# Substitutions in a minibinder against CutA

The target was the divalent-cation tolerance protein CutA from Micrococcaceae.

Target sequence: MTQTPDAEPAPQSPRHVTVQTTADSSEAAEKLASAVVDAQLAACAQVSEIRSFYRWKGDVHHDPEWLVTFKTTASSAPEVQQMLLEQHPYEEPEIIVQPIISGSPGYLDWVSENSRGTGS

Starting binder sequence: FSHLTPEERREEARKLARKIEREVAHFNEAVGLLEENAEGKEEMQRGAARFKRRFAATLPRMLRTLRELLAQ

Co-folded model of the target and the binder:
Amino acid sequence: MTQTPDAEPAPQSPRHVTVQTTADSSEAAEKLASAVVDAQLAACAQVSEIRSFYRWKGDVHHDPEWLVTFKTTASSAPEVQQMLLEQHPYEEPEIIVQPIISGSPGYLDWVSENSRGTGS
Amino acid sequence: FSHLTPEERREEARKLARKIEREVAHFNEAVGLLEENAEGKEEMQRGAARFKRRFAATLPRMLRTLRELLAQ
């Protein structure tokens, strides 16, 4: 009997992730970005101006916001999240972690090298 | 804090207390997840250890600030 070779590989935790948050000004976004990168908890942070559409008290609101995307490792992401919780001006900030399924190998190696969290 | 009125101090203390509670909750959940995923993975084990060290430095500082706000 020949079994189909489609056995699923065991799920594997992603080694690299993005962490995202939003702020209501470019100054706030840049402050968060600098804090995390300066702590060596993420290799880079990218700040993008976005338009947010959301419902609040029966109305739809349209606001500019600033998205900050950190490239880091799964092992350092919890510290990034903690730093954002500590320093974010919002009481309940948007903070999400997303897996990086794949990427250029040299780039992902660079992310790992620069996300070790050495604050010595 | 000298620039704050007594009512502003009380409000800042309430905000800080809620922040500390959320950071403790995040720490407990995140360490649990890191340790669940750490078997056989030295990078995840080092990440968990580093996070514990960082939080051990951070939490006392927040608690001192909270005590200062409440002492007035």

All structures and binding effects described here were computed, and none was measured.

## 1. H26F

Relative to the template (the best design so far, at this point the starting binder), predicted binding was essentially unchanged by H26F. In helix 1 of the binder, H26 lay against target Q81, Q82 and L85 and hydrogen bonded to the backbone of target P78. Phenylalanine touched all of these residues but could not form the hydrogen bond, and binder A30 lost contact with target P78. A flat ring apparently fitted well enough to offset those losses. The template kept H26.

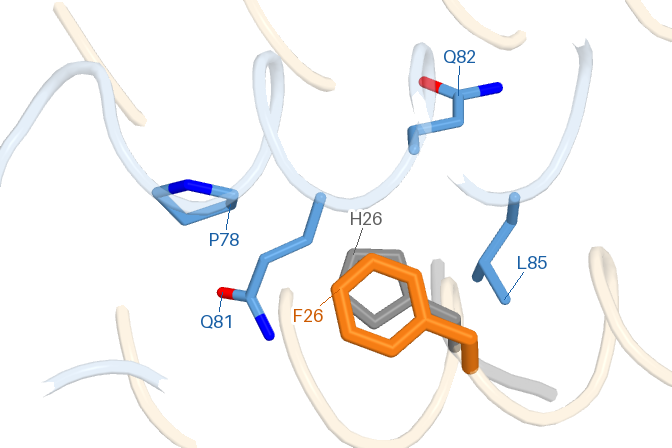
H26F beside target P78, Q81, Q82 and L85, with the old side chain in gray, the new one in orange and target residues in blue. Only one of the repeated predictions is pictured each time, with dashes for its possible hydrogen bonds; the description keeps to bonds found in a majority of the models.

## 2. R54W

Compared with the template, R54W made the predicted interaction weaker. In helix 2 of the binder, R54 had rested against target E79 and formed a salt bridge with it. The variant could not be placed reliably on the target, so its contacts were unknown. Replacing a flexible, positive side chain with a bulky neutral ring probably suited this acidic patch poorly. R54 was retained.

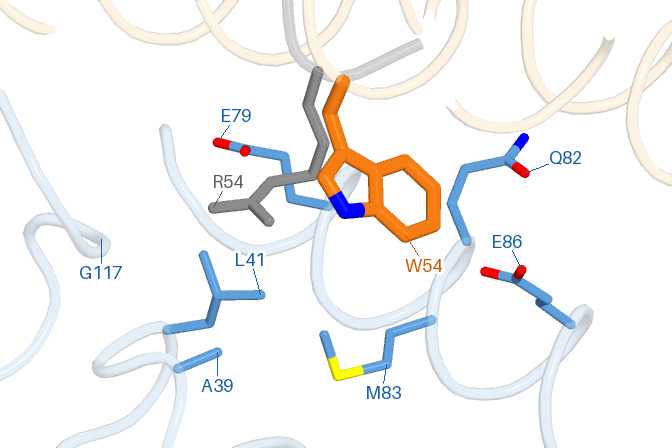
R54W with nearby target residues, including E79, Q82, M83 and E86.

## 3. G47Y

For the G47Y variant, predicted affinity fell below that of the template. Binder G47, in helix 2, only grazed target S75 and E79, and the tyrosine variant gave no dependable model of the complex. A large ring may have been hard to accommodate in this template's interface, although there were no contacts to confirm that. The substitution was dropped.

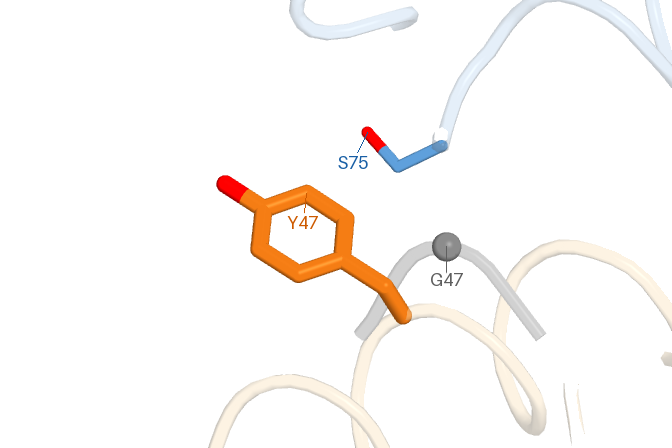
G47Y near target S75, with the variant laid onto the template's pose.

## 4. E43F

E43F lowered the binder's computed affinity relative to the template. E43, in helix 2, had formed a salt bridge with target R15 and both touched and hydrogen bonded to target S75. The variant's position on the target was uncertain. Phenylalanine has neither a charge nor a hydrogen-bonding group, so the loss of those polar links was a likely cause. The template kept E43.

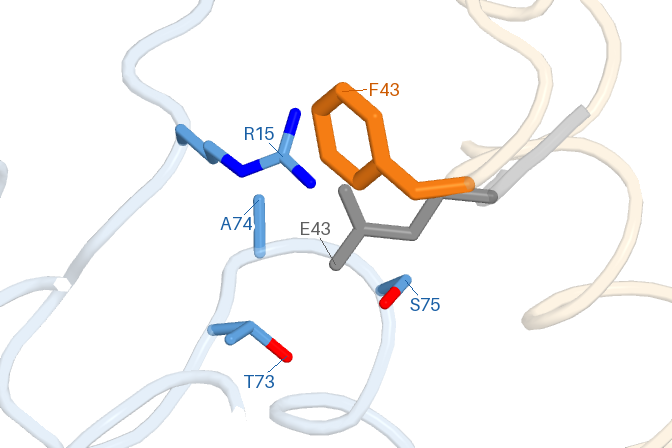
E43F beside target R15, T73, A74 and S75.

## 5. H26V

With H26V, predicted binding deteriorated relative to the template, and no trustworthy bound arrangement emerged. Valine is short and branched, and probably could not cover target Q81, Q82 and L85 as histidine and phenylalanine had. It is also less comfortable in a helix and offers no side-chain hydrogen bond to target P78. The substitution was not carried forward.

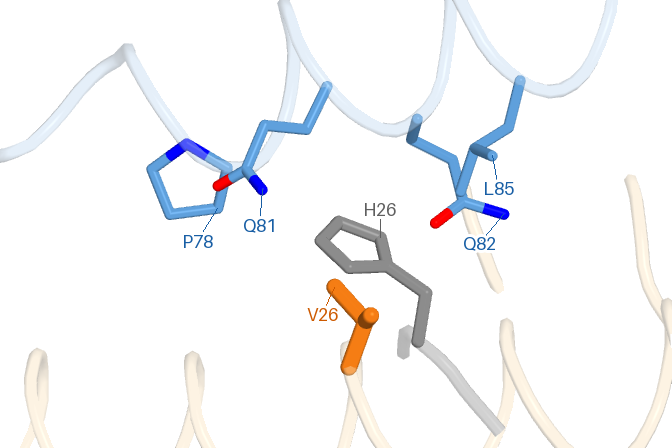
H26V with target P78, Q81, Q82 and L85.

## 6. A48F

Relative to the template, A48F made the modelled interaction weaker. Binder A48, in helix 2, had no persistent contact with the target, and the variant had no well-defined binding mode, so contacts did not explain the result. The larger side chain might have disturbed the packing of the binder's own helices. Alanine stayed.

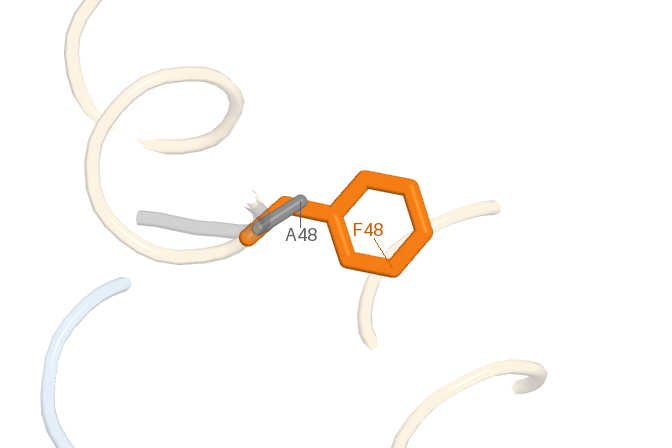
A48F in the binder, with no target residue close enough to be drawn.

## 7. K19W and E23S

For the variant carrying K19W and E23S, predicted affinity stayed about level with the template. Both positions were in helix 1. Binder K19 had touched target E86 and hydrogen bonded to its backbone, whereas W19 lay against target E86 and P89 and bonded to the backbone of target L85. Binder E23 had contacted target L85 and E86, bonding to the latter's backbone but also bringing negative charges close together. S23 instead hydrogen bonded to target Q82.

Elsewhere, binder H26 gained packing against target P78, while binder R18 lost its salt bridge to target E91. Relief of charge repulsion may have been balanced by lost contacts, but the effects of the two substitutions could not be separated. Neither was kept.

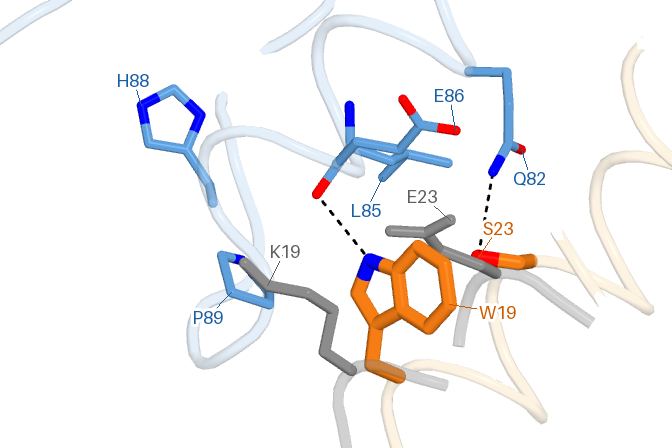
K19W and E23S beside target Q82, L85, E86, H88 and P89.

## 8. H26N

H26N lowered expected affinity relative to the template, and the variant could not be positioned with confidence. Asparagine can donate a hydrogen bond, as binder H26 did to the backbone of target P78, but it has no ring to lay against target Q81, Q82 and L85. Together with the phenylalanine and valine results, this suggested that ring packing mattered more here than polarity alone. H26 remained.

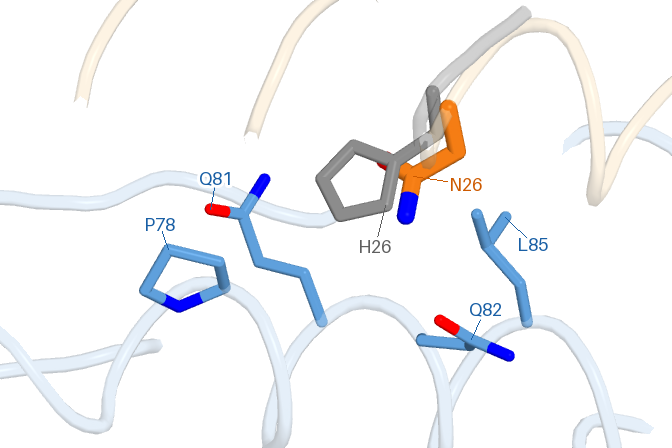
H26N among target P78, Q81, Q82 and L85.

## 9. L34Y

With L34Y, predicted binding improved over the template. L34, in helix 1 of the binder, had rested on target S75 and P78. Tyrosine preserved that packing and added a hydrogen bond to the backbone of S75, which lay in a target loop. Loops often leave backbone groups available, and reaching one with a hydroxyl plausibly accounted for the gain.

Binder H26 also gained packing against target P78. Binder E23 lost its hydrogen bond to the backbone of target E86, and binder R54 lost its packing against target E79. The L34Y variant became the template.

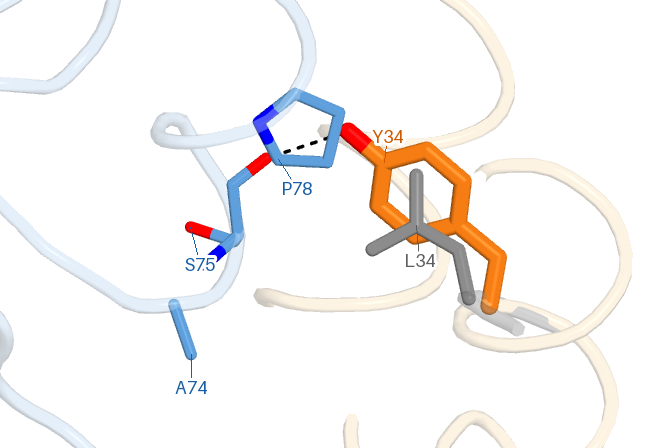
L34Y beside target A74, S75 and P78.

## 10. A30M

Relative to the new template, A30M made the predicted interaction weaker. At this helix 1 position, alanine and methionine both touched target P78, so the longer side chain found no new partner. Nearby, binder H26 lost its packing and hydrogen bond with target P78 and bonded to target Q82 instead. The extra bulk seemed to displace the histidine, a cost that a new salt bridge between binder R22 and target E91 apparently did not repay. A30 was retained.

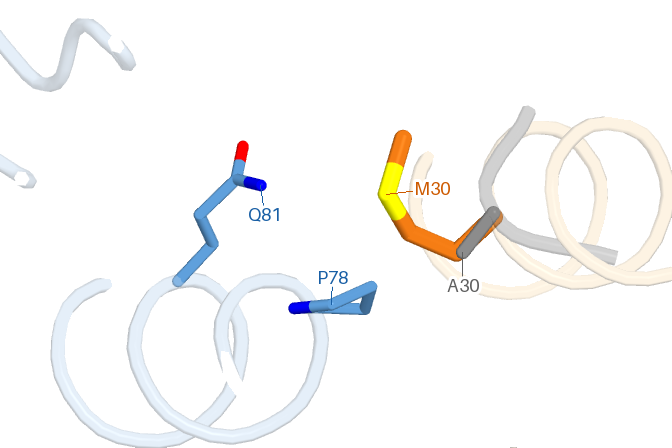
A30M next to target P78 and Q81.

## 11. H26R and F55Y

For the variant combining H26R and F55Y, predicted affinity fell far below that of the template. Binder H26 had been seated against target P78, Q81, Q82 and L85, while binder F55 touched target Q82 from helix 2. No reliable complex was obtained for the variant. Losing the ring at position 26 fitted the earlier pattern, but the added hydroxyl at position 55 could also have contributed. Both substitutions were discarded.

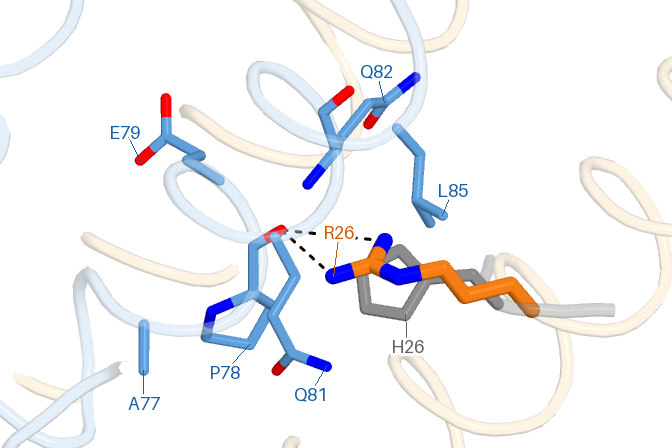
H26R with surrounding target residues, including P78, Q81, Q82 and L85.

## 12. E23Y

E23Y raised the binder's predicted affinity far above that of the template. In helix 1, E23 had lain against target L85 and E86, with its negative charge close to that of E86. Tyrosine packed against target Q82 and E86 and hydrogen bonded to E86. Elsewhere, salt bridges formed from binder R14 to target E91 and from binder R18 to target E92. The backbone of binder F51 gained a hydrogen bond to target Q82, while binder R50 lost its packing against target E79.

The large gain probably came from replacing a repelling charge with a ring that could both pack and donate a hydrogen bond. Serine had also removed the charge in trial 7 without a net benefit, although K19W complicated that comparison. E23Y joined L34Y in the template.

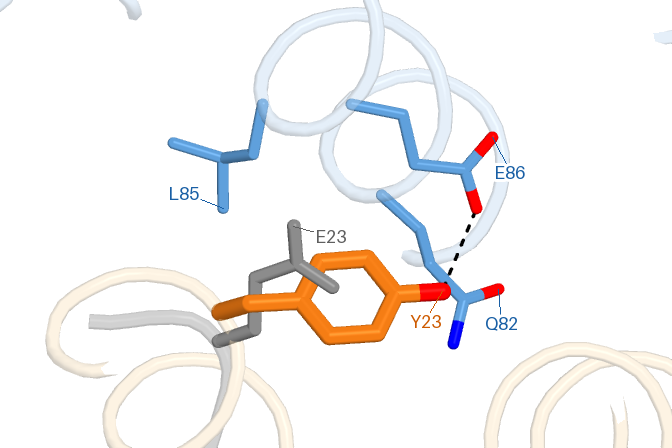
E23Y beside target Q82, L85 and E86.

## 13. L33I

With L33I, computed binding remained much the same as the template's. Neither leucine nor isoleucine at this helix 1 position made lasting contact with the target, so an exchange between similar hydrophobic side chains presumably left the interface undisturbed. The template kept L33.

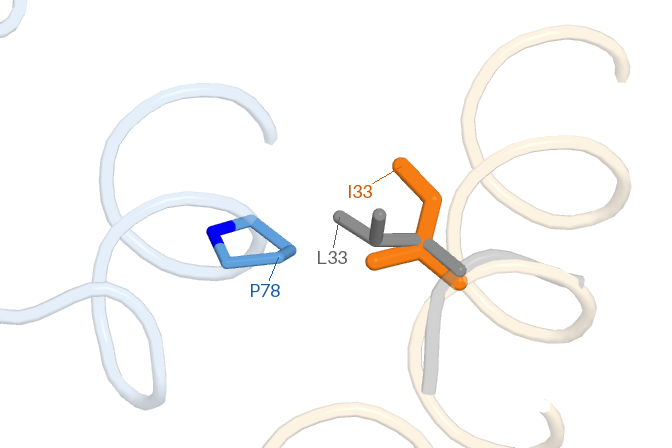
L33I shown with target P78.

## 14. R22V and K41D

Relative to the template, R22V and K41D together made the predicted interaction stronger. In this template, binder R22 in helix 1 touched target E92 and formed a salt bridge with it. Valine gave up the bridge but stayed against E92 and added hydrophobic contact with target L85. In the binder's loop, K41 had no regular target partner, and D41 only brushed target R15.

Binder R18 gained packing against target E92, binder K19 moved its hydrogen bond from the backbone of target E86 to that of target H88, and binder R14 lost its salt bridge to target E91. The valine's packing may have helped, as may a negative charge near target R15, but neither substitution was tested alone. Both entered the template.

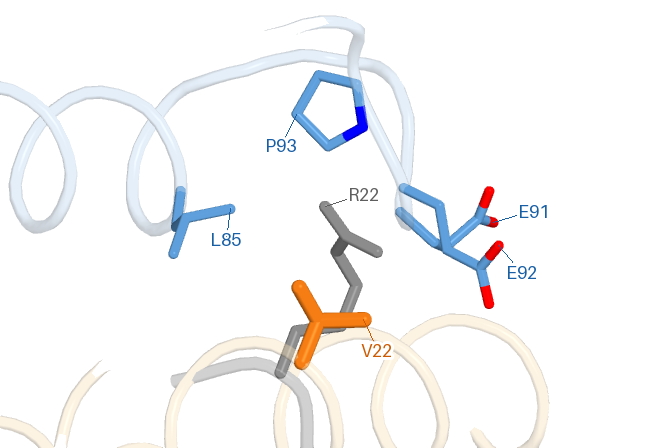
R22V with target L85, E91, E92 and P93.

## 15. Y34W

For the Y34W variant, modelled affinity fell relative to the template. Tryptophan still rested on target S75 and P78, but the hydrogen bond to the S75 backbone disappeared, as did the contact between binder A30 and target P78. Leucine and tryptophan both packed here and both fared worse than tyrosine, which pointed to a well-placed hydroxyl as the useful feature. Y34 stayed.

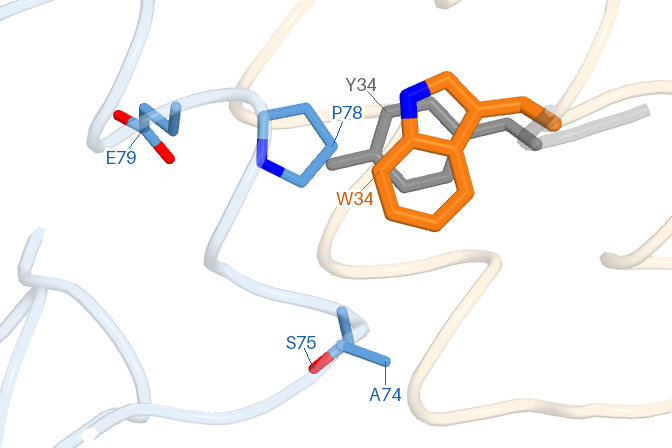
Y34W beside target A74, S75, P78 and E79.

## 16. G47Y

On the current template, G47Y neither raised nor lowered predicted affinity appreciably. Where glycine in helix 2 had only skimmed target S75, tyrosine lay against target S75, S76 and R116 and hydrogen bonded to the backbone of target S115. Binder K19 regained its bond to the backbone of target E86. However, binder E43 traded its salt bridge with target R15 for one with target R116, and target S75 lost both its hydrogen bond with binder E43 and its packing with binder Y34.

The gains and losses appeared to cancel, and G47 was retained. The same substitution had been unfavorable in trial 3, suggesting that its effect depended on the rest of the binder.

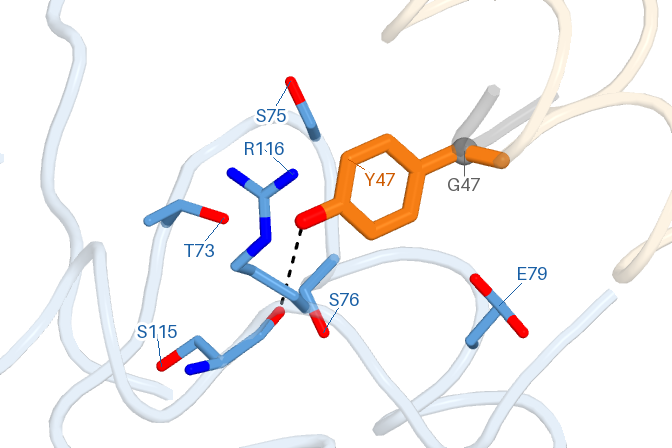
G47Y with nearby target residues, including S75, S76, S115 and R116.

## 17. D41Y

With D41Y, predicted binding deteriorated relative to the template. Aspartate and tyrosine in the binder's loop each made only glancing contact with target R15, so the contacts offered no clear explanation. Aspartate might have supplied a longer-range attraction to that arginine, or simply suited the loop better. D41 was kept.

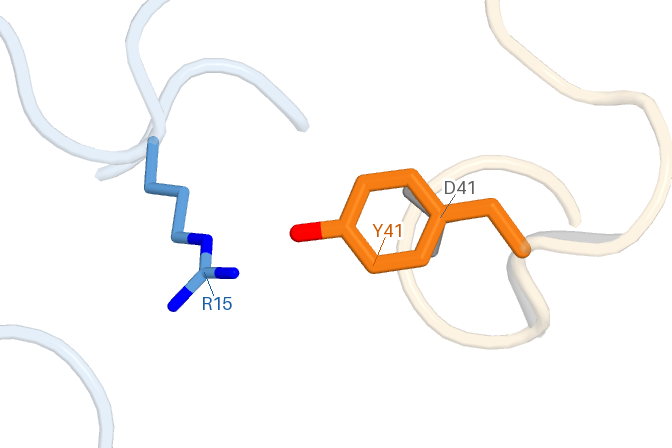
D41Y near target R15.

## The resulting design and what CutA favored

The best design overall was the template from trial 14, carrying R22V, E23Y, L34Y and K41D. It was predicted to bind far better than the starting binder, and its interface was modelled with confidence.

Final binder sequence: FSHLTPEERREEARKLARKIEVYVAHFNEAVGLYEENAEGDEEMQRGAARFKRRFAATLPRMLRTLRELLAQ

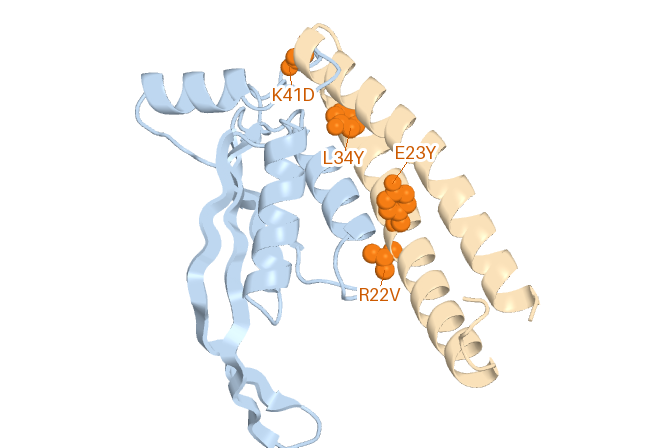
The whole final complex, with the target in pale blue, the binder in pale orange and the side chains that differ from the start as orange spheres.

The predictions favored a binder whose helix 1 laid rings and small hydrophobic side chains along the target helix from P78 to E86 and its flanking loops. Tyrosine suited binder positions 23 and 34, where it combined packing with a hydrogen bond, to target E86 and the backbone of target S75 respectively. Between them, binder position 26 favored a flat ring, either histidine or phenylalanine, and position 30 did better with a small alanine against target P78. Binder V22 against target L85 and binder D41 near target R15 were favored as a pair.

Helix 2 supplied largely polar partners. In the final model, binder E43 paired with target R15, binder R50 with target E79, and binder R54 and T58 with target E86, while binder F51 lay across target P78, E79 and Q82. Of these binder positions, only 43 and 54 were varied, and each favored its charged residue over an aromatic one.

The predictions argued against an acid at binder position 23 beside target E86, against losing the ring at 26 or the hydroxyl at 34, and against extra bulk at 30, 41 or 48. Tyrosine at 47 was neutral at best. Larger side chains were favored where they added a well-placed hydrogen bond while leaving the neighboring contacts largely intact.